Substitutions in a minibinder against an alpha/beta hydrolase

Target, an alpha/beta hydrolase: MPTTTPITSYAVMYSANNFPPRIWLKNADKFIGQAVFVRNADPLPADNLTNGQVNLFYRLADFQHILDVLRHEQPVYLLFNGSGGGSENAIMTGSEMVGEGE

Starting minibinder: SEEERERRQPLTPELRRELERMARQLERLLRSGKLSPELQRSARILLQSIRRMLAGGGTYDPNEPELFSAQVNFLFVMRSAAREMAAAAAQ

The two are predicted to dock like this:
Amino acid sequence: MPTTTPITSYAVMYSANNFPPRIWLKNADKFIGQAVFVRNADPLPADNLTNGQVNLFYRLADFQHILDVLRHEQPVYLLFNGSGGGSENAIMTGSEMVGEGE
Amino acid sequence: SEEERERRQPLTPELRRELERMARQLERLLRSGKLSPELQRSARILLQSIRRMLAGGGTYDPNEPELFSAQVNFLFVMRSAAREMAAAAAQ
């Protein structure tokens, strides 16, 4: 079932070993999912919902981009349209008007 | 925090079975002798983490990603092992 959930806080887990870096995502102090950053040469695993929590898979090259969105944008949302490689899932911002005053 | 510790819940039978299956697969993989030293270390670290979750009263905090870290790390180990074995077979 598609969901759009606000991300109100996050934590970076950058392992000192070979495990993939990840960013843990929370809404109101509840863990809702994580962004997992696999090595660029590796095939992306399919996004999934495990025990009610979302795993999104990005390439490691995207780590700083995703972190920048989380650091600099508000509001930010976790979009989950479905498990597997056929669903568009995202860390996304709210809409802003382009070219308007203000 | 004390509130976070008080949120710990017992592992469901389903989660316990999954962790046990993961541990068995890691043990088999480690015994195979086919892993690079670096991947062997990763597999051992992960196995130790899974054993700790199973042994320590069998509880977890649903607001901490402990289980999901283990699941992601397991995916990493299994995919990396498959790639190493495929590369070795092609030579």

None of these binders was made or tested, so all structures and binding effects are predictions.

1. The first design made the substitution N73L in helix 4 of the binder, where Asn73 lay against the target's Phe19 and hydrogen-bonded to its Arg22. It was predicted to bind better and became the baseline. Leu73 touched target residues Phe19, Pro20 and Arg22, and the binder's Ser69 gained a hydrogen bond to the target's Trp24. Leucine probably suited the nonpolar rings of this patch better than an amide did.

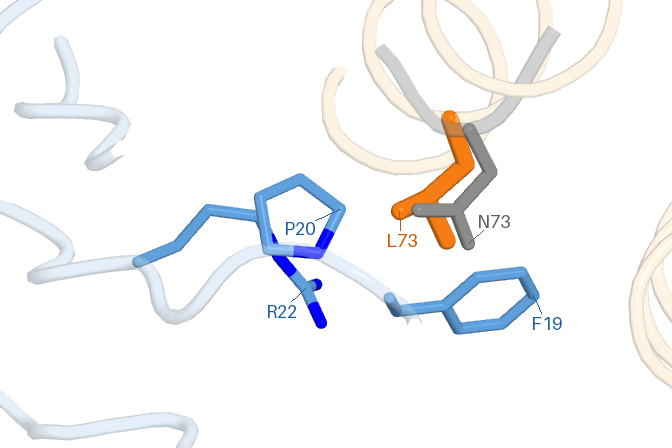
N73L, with the old side chain in gray, the new one in orange and target residues Phe19, Pro20 and Arg22 in blue. Here and below, any dashes link polar atoms that lie close in one sampled model; the discussion ignores those that don't recur across predictions.

2. Q71S, L73M and F76S came together in helix 4. Gln71 had hydrogen-bonded to the target's Asn51, while Leu73 and Phe76 shared its Phe19 and Pro20, with Phe76 also reaching its Asn18. The predicted loss was large, and the binder could not be placed reliably. Replacing a phenyl ring with serine may have uncovered the nonpolar patch, though the other substitutions could have contributed.

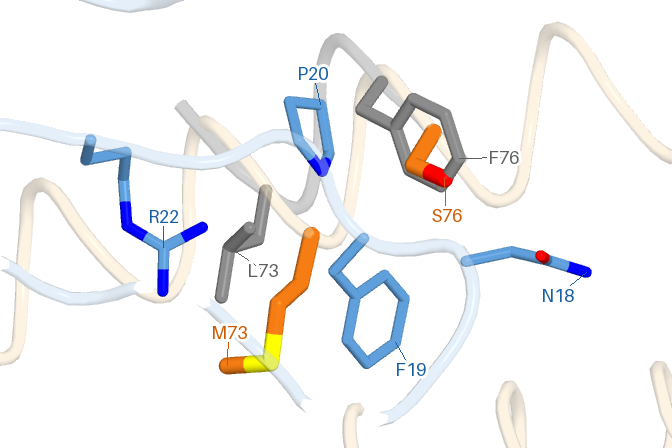
F76S and L73M beside target residues Asn18, Phe19, Pro20 and Arg22.

3. R79N replaced a helix 4 arginine that hydrogen-bonded to the backbone of the target's Pro43 and rested on its Pro45. Predicted binding was about the same, so the baseline stood. Asn79 made no lasting contact, while the binder's Ser42 gained a hydrogen bond to the target's Asn17. The arginine's contacts apparently added little.

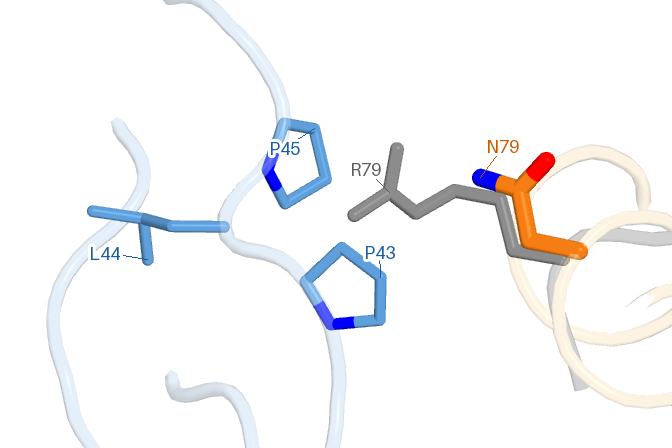
R79N near target residues Pro43, Leu44 and Pro45.

4. The next design combined P65V, R79V and R83Y along helix 4. Pro65 had sat against the target's Trp24 and Phe31, Arg79 had reached its Pro43 and Pro45, and Arg83 had formed a salt bridge with its Asp42, close to its Arg39. This design was predicted to bind far worse and had no dependable pose. Proline often suits both the start of a helix and aromatic neighbors, making its removal one plausible cause.

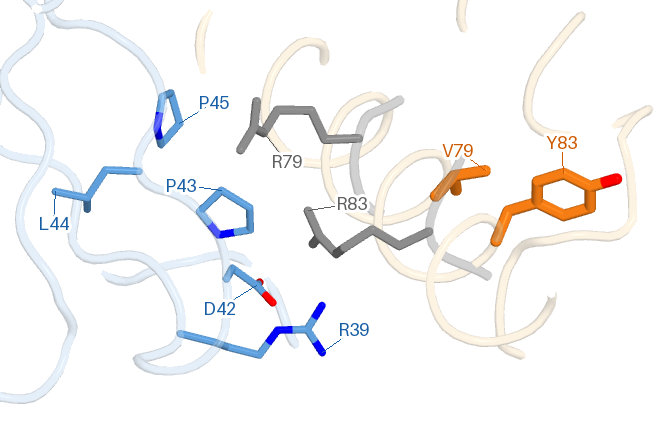
R83Y and R79V laid onto the baseline's pose, with target residues Arg39, Asp42, Pro43 and Pro45.

5. S69Y and R79Y put tyrosines into helix 4, where Ser69 had hydrogen-bonded to the target's Arg22 and Trp24, and Arg79 had met its Pro43 and Pro45. The result was a predicted loss. Tyr69 lay against the target's Met13 and Trp24, and Tyr79 against its Pro45, but the binder shifted, taking its Ser42 and Ile45 off the target's Phe19. The added bulk may have fitted only at the expense of existing packing.

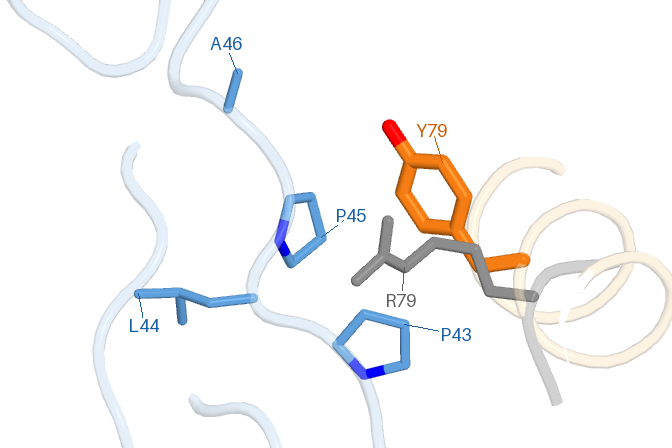
R79Y with target residues Pro43, Leu44, Pro45 and Ala46.

6. Q71E and L75K added charges to helix 4, where Gln71 had hydrogen-bonded to the target's Asn51 and Leu75 had touched its Pro45. Little changed in predicted binding, and neither was kept. Glu71 only grazed the target's Thr50, and Lys75 found no stable partner, suggesting that these positions were peripheral.

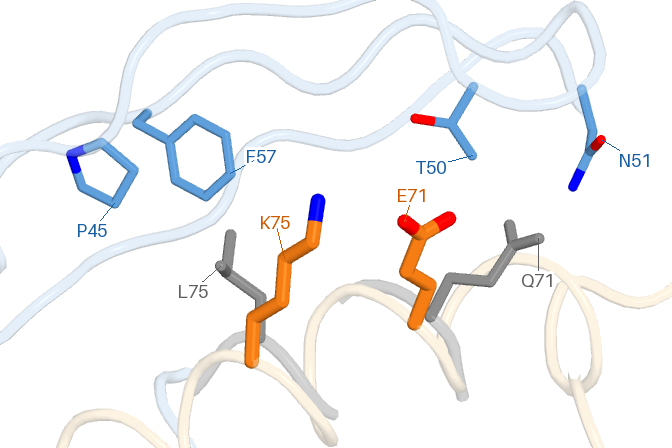
Q71E and L75K with target residues Pro45, Thr50, Asn51 and Phe57.

7. R79E reversed the charge of the binder's arginine beside the target's Pro43 and Pro45. The design was predicted to bind about as well as the baseline, which stayed in place. Glu79 made no persistent contact, while the binder's Ser42 hydrogen-bonded to the target's Asn17 and the binder's Arg83 settled against the target's Pro43. A positive charge at position 79 again seemed dispensable.

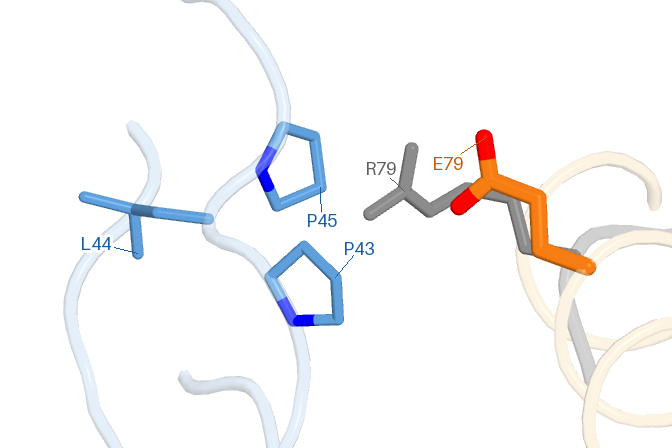
R79E near target residues Pro43, Leu44 and Pro45.

8. E4A, N63Y and V72F changed helix 1, a loop and helix 4, respectively. Glu4 had no regular target partner, Asn63 brushed the target's Lys26 and Asp29 through Phe31, and Val72 touched its Val36. A large predicted gain made this the baseline, with all three carried forward. Phe72 spread across target residues Pro20, Arg22, Val36, Asn55 and Phe57. Tyr63 lay along the target's Lys30 and formed a backbone-to-backbone hydrogen bond with its Phe31. Ala4 stayed out of the interface, and the binder's Arg7 gained a salt bridge to the target's Asp29. Filling space that valine could not reach and anchoring the loop probably outweighed the polar contacts lost by the binder's Ser69, Arg79 and Arg83, but no substitution was isolated.

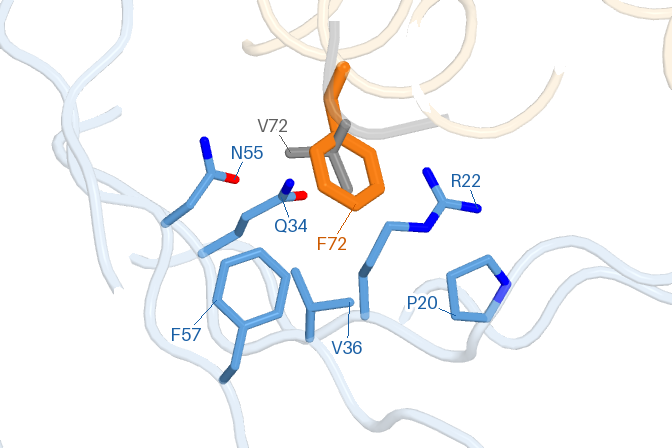
V72F among target residues Pro20, Arg22, Gln34, Val36, Asn55 and Phe57.

9. E38Q and E64V each removed a negative charge. Glu38 in helix 3 had rested on the target's Asn18, and Glu64 in the loop had formed a salt bridge with its Lys26, near its Asp29. Binding was predicted to be far worse, with no reliable placement. The salt bridge may have mattered more than any repulsion from the aspartate, although E38Q could share the responsibility.

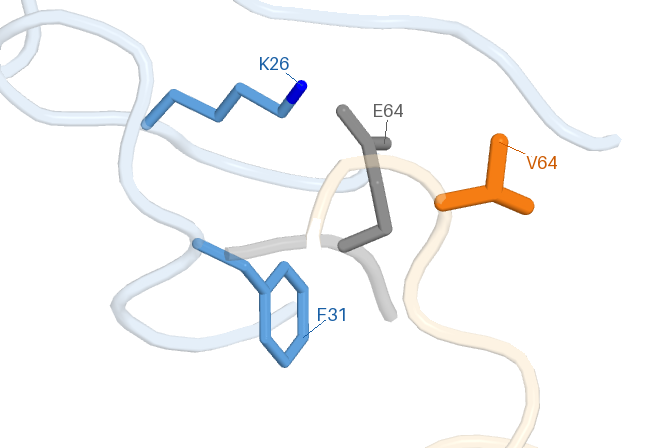
E64V laid onto the baseline's pose, with target residues Lys26 and Phe31.

10. Y63V and F76I exchanged aromatic rings for branched aliphatic side chains. Tyr63 had engaged the target's Lys30 and Phe31, and Phe76 its Asn18, Phe19 and Pro20. A large predicted loss followed, and no convincing complex emerged. The smaller side chains probably could not cover the same surface at one or both sites.

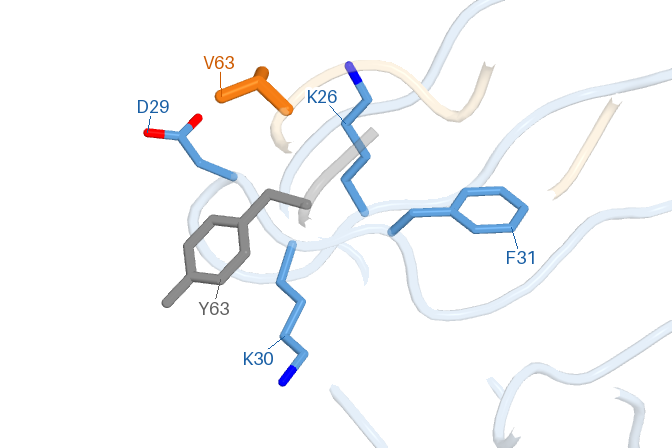
Y63V beside target residues Lys26, Asp29, Lys30 and Phe31.

11. S42F altered a helix 3 serine that hydrogen-bonded to the target's Asn17 and Asn18 and touched its Phe19. On its own it brought a large predicted loss and left the pose uncertain. A phenyl ring cannot make the hydroxyl's hydrogen bonds, and it was probably too large to sit so close to this target loop.

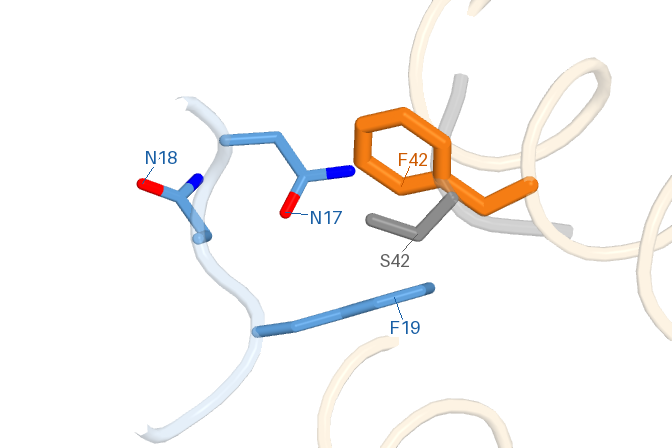
S42F beside target residues Asn17, Asn18 and Phe19.

12. R7Y, S42Y and F72M were tried together. Arg7 had paired with the target's Asp29, Ser42 had held its Asn17 through Phe19, and Phe72 had covered the area around its Val36. The design was predicted to bind far worse and found no clear position. As with S42F, a ring at position 42 may have been enough, though the lost salt bridge and Phe72 packing could also have counted.

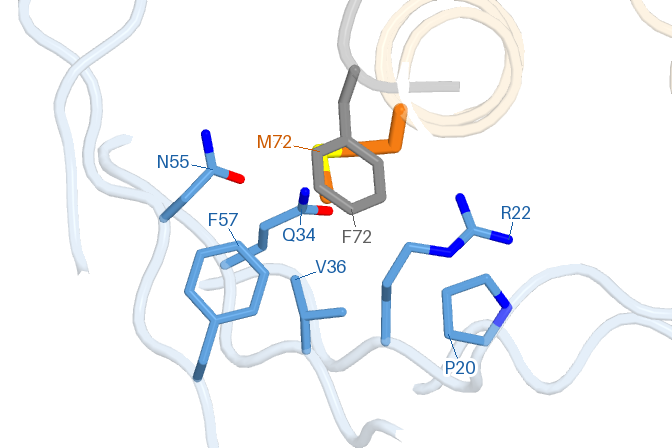
F72M laid onto the baseline's pose, with target residues Pro20, Arg22, Val36, Asn55 and Phe57.

13. S69G and F76Y changed helix 4, where Ser69 hydrogen-bonded to the target's Arg22 and Phe76 covered its Asn18 through Pro20. The predicted loss was large. Gly69 made no steady contact, Tyr76 kept only the target's Phe19 and Pro20, and the binder's Leu73 came off the target's Arg22. Glycine may have loosened the helix, or the added hydroxyl may have fitted poorly against the target loop.

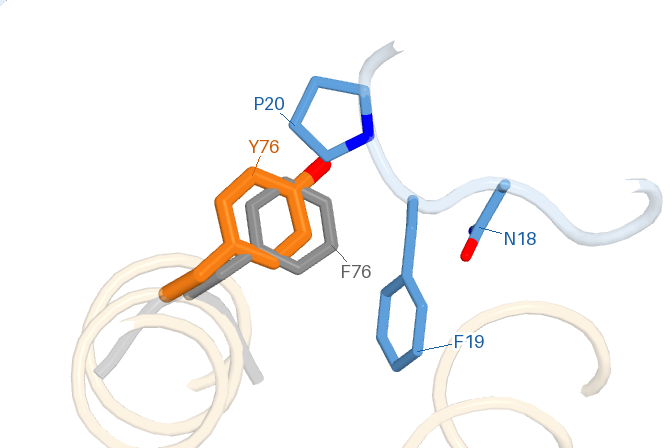
F76Y with target residues Asn18, Phe19 and Pro20.

14. R7Q came with L39I and R41Q in helix 3. Arg7 had formed the salt bridge to the target's Asp29, while Leu39 skimmed its Asn18 and Arg41 its Ala16 and Asn17. This design was predicted to bind far worse. None of the new residues held a contact, and the binder's Phe76 left the target's Asn18. The missing salt bridge likely contributed, but the contacts did not fully explain so large a loss.

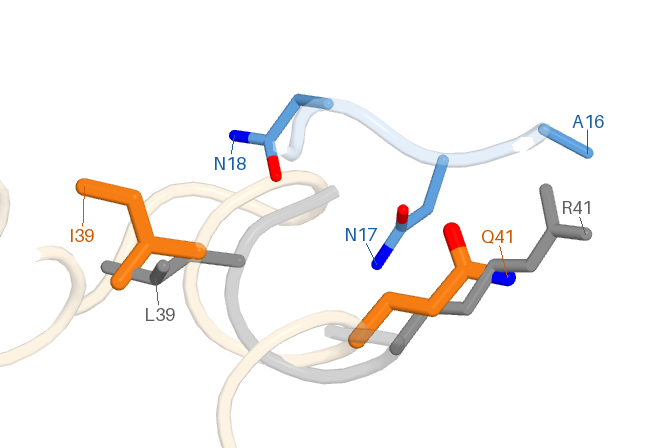
R41Q and L39I near target residues Ala16, Asn17 and Asn18.

15. S69E replaced the helix 4 serine that hydrogen-bonded to the target's Arg22. Predicted binding was essentially unchanged, and the baseline remained. Glu69 lay against target residues Arg22 and Trp24, forming a salt bridge with the arginine and hydrogen bonds with the tryptophan and the target's Gln34. However, the binder's Gln71 and Leu73 lost contacts with the target's Asn51 and Arg22, respectively. Those losses, or the cost of stripping water from a carboxylate, may have canceled the benefit.

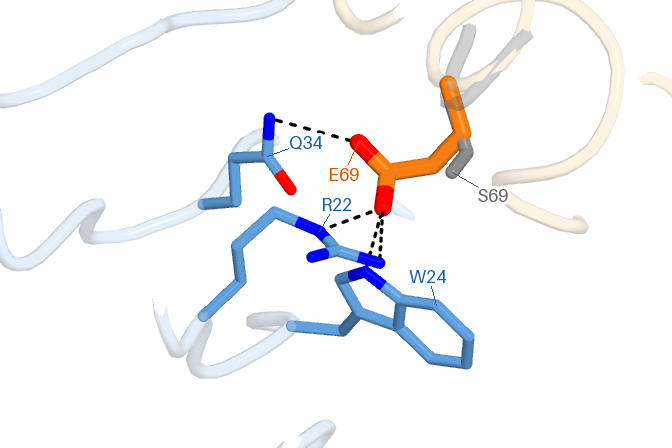
S69E with target residues Arg22, Trp24 and Gln34.

16. The next design paired L39N with S69E. Leu39 had made only glancing contact with the target's Asn18, and Ser69 had hydrogen-bonded to its Arg22. It was predicted to bind better, and both substitutions entered the baseline. Asn39 hydrogen-bonded to the target's Asn18, and Glu69 repeated its contacts from design 15 without the accompanying losses. An amide probably suited this polar neighbor better than leucine. Adding L39N made the difference, but whether it needed Glu69 was not established.

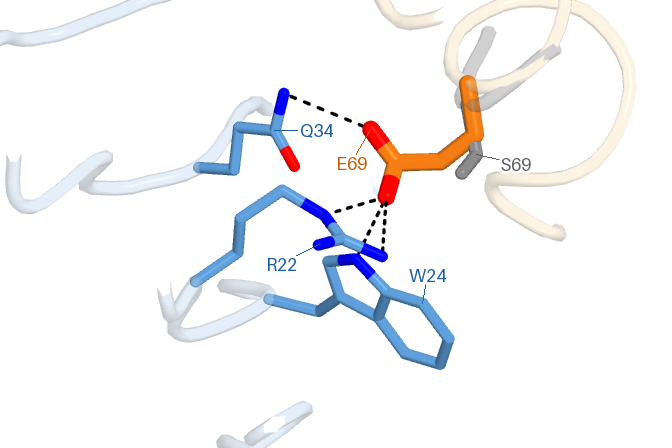
S69E beside target residues Arg22, Trp24 and Gln34.

17. E38L, N39S and Y63E followed. Glu38 and Asn39 had contacted the target's Asn18, and Tyr63 its Asp29, Lys30 and Phe31. The outcome was a predicted loss. Leu38 touched the target's Asn17 and Asn18, Ser39 kept the hydrogen bond, and Glu63 kept the backbone pairing, but the binder's Arg7 lost its salt bridge to the target's Asp29. Another negative charge near that aspartate may have been unfavorable, though the effects could not be separated.

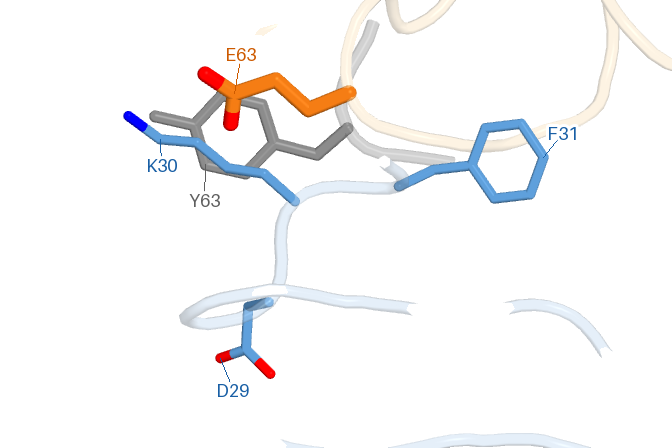
Y63E with target residues Asp29, Lys30 and Phe31.

18. E38Y, F68H and F76L were combined. Glu38 had touched the target's Asn18, and Phe76 its Asn18 through Pro20, while Phe68 in helix 4 lay across its Phe31, Gln34, Thr50 and Gln53 through Asn55. Binding was predicted to be worse. Tyr38 kept the existing contact, and His68 hydrogen-bonded to the target's Gln34, Gln53, Asn55 and Thr50 backbone but packed less widely. Leu76 reached only the target's Pro20. The new hydrogen bonds apparently did not repay the lost packing.

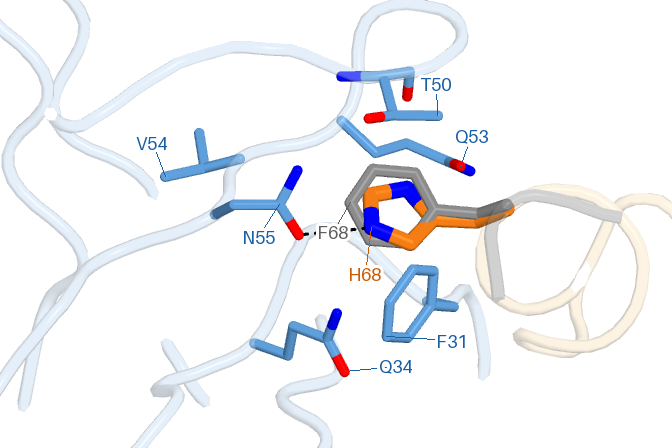
F68H among target residues Phe31, Gln34, Thr50, Gln53, Val54 and Asn55.

19. E64D shortened the loop residue paired with the target's Lys26, and F72W enlarged the ring resting on its Arg22, Val36, Asn55 and Phe57. There was a large predicted loss, with no trustworthy pose. Although both substitutions were conservative, aspartate may have fallen short of the lysine, or tryptophan may have overfilled its site.

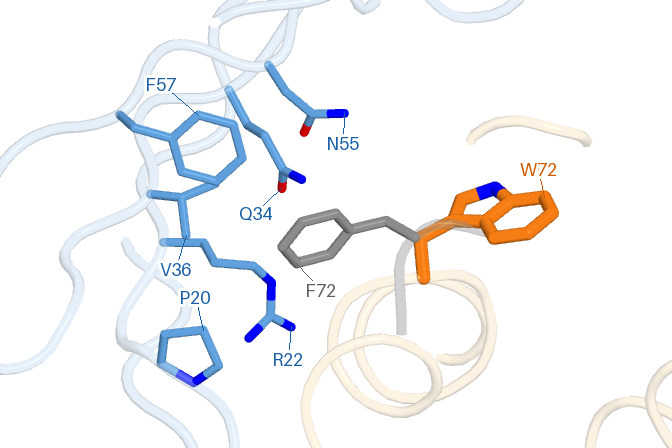
F72W laid onto the baseline's pose, with target residues Arg22, Val36, Asn55 and Phe57.

Design 16 was the best overall. It carried E4A, L39N, N63Y, S69E, V72F and N73L, had a confidently modeled interface, and was predicted to bind far better than the starting minibinder.

Final sequence: SEEARERRQPLTPELRRELERMARQLERLLRSGKLSPENQRSARILLQSIRRMLAGGGTYDPYEPELFEAQFLFLFVMRSAAREMAAAAAQ

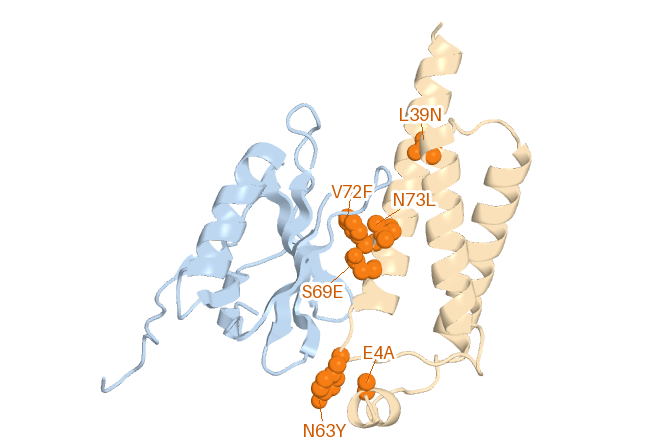
The final complex, with the target in pale blue, the binder in pale orange and side chains that differ from the start as orange spheres.

Against this target, the predictions favored a nonpolar face on binder helix 4: phenylalanines at 68 and 72 over the target's strands, Leu73 and Phe76 around its Phe19, and Pro65 against its Trp24 and Phe31. Glutamate at binder position 69 complemented the target's Arg22, though it gave no predicted gain alone. In helix 3 they favored small polar residues, Asn39 and Ser42, that could hydrogen-bond to the target's loop at Asn17 and Asn18. The binder's Tyr63 lay along the target's Asp29 through Phe31, flanked by salt bridges from binder Arg7 to target Asp29 and from binder Glu64 to target Lys26.

Binder positions 71, 75 and 79 tolerated polar or charged replacements without a predicted gain. The clearest thing to avoid was a bulky ring at position 42. On the less direct evidence of combined substitutions, the predictions also disfavored replacing Tyr63, Phe68, Phe72 or Phe76, even with another aromatic where that was tried, and giving up the salt bridges of Arg7 and Glu64.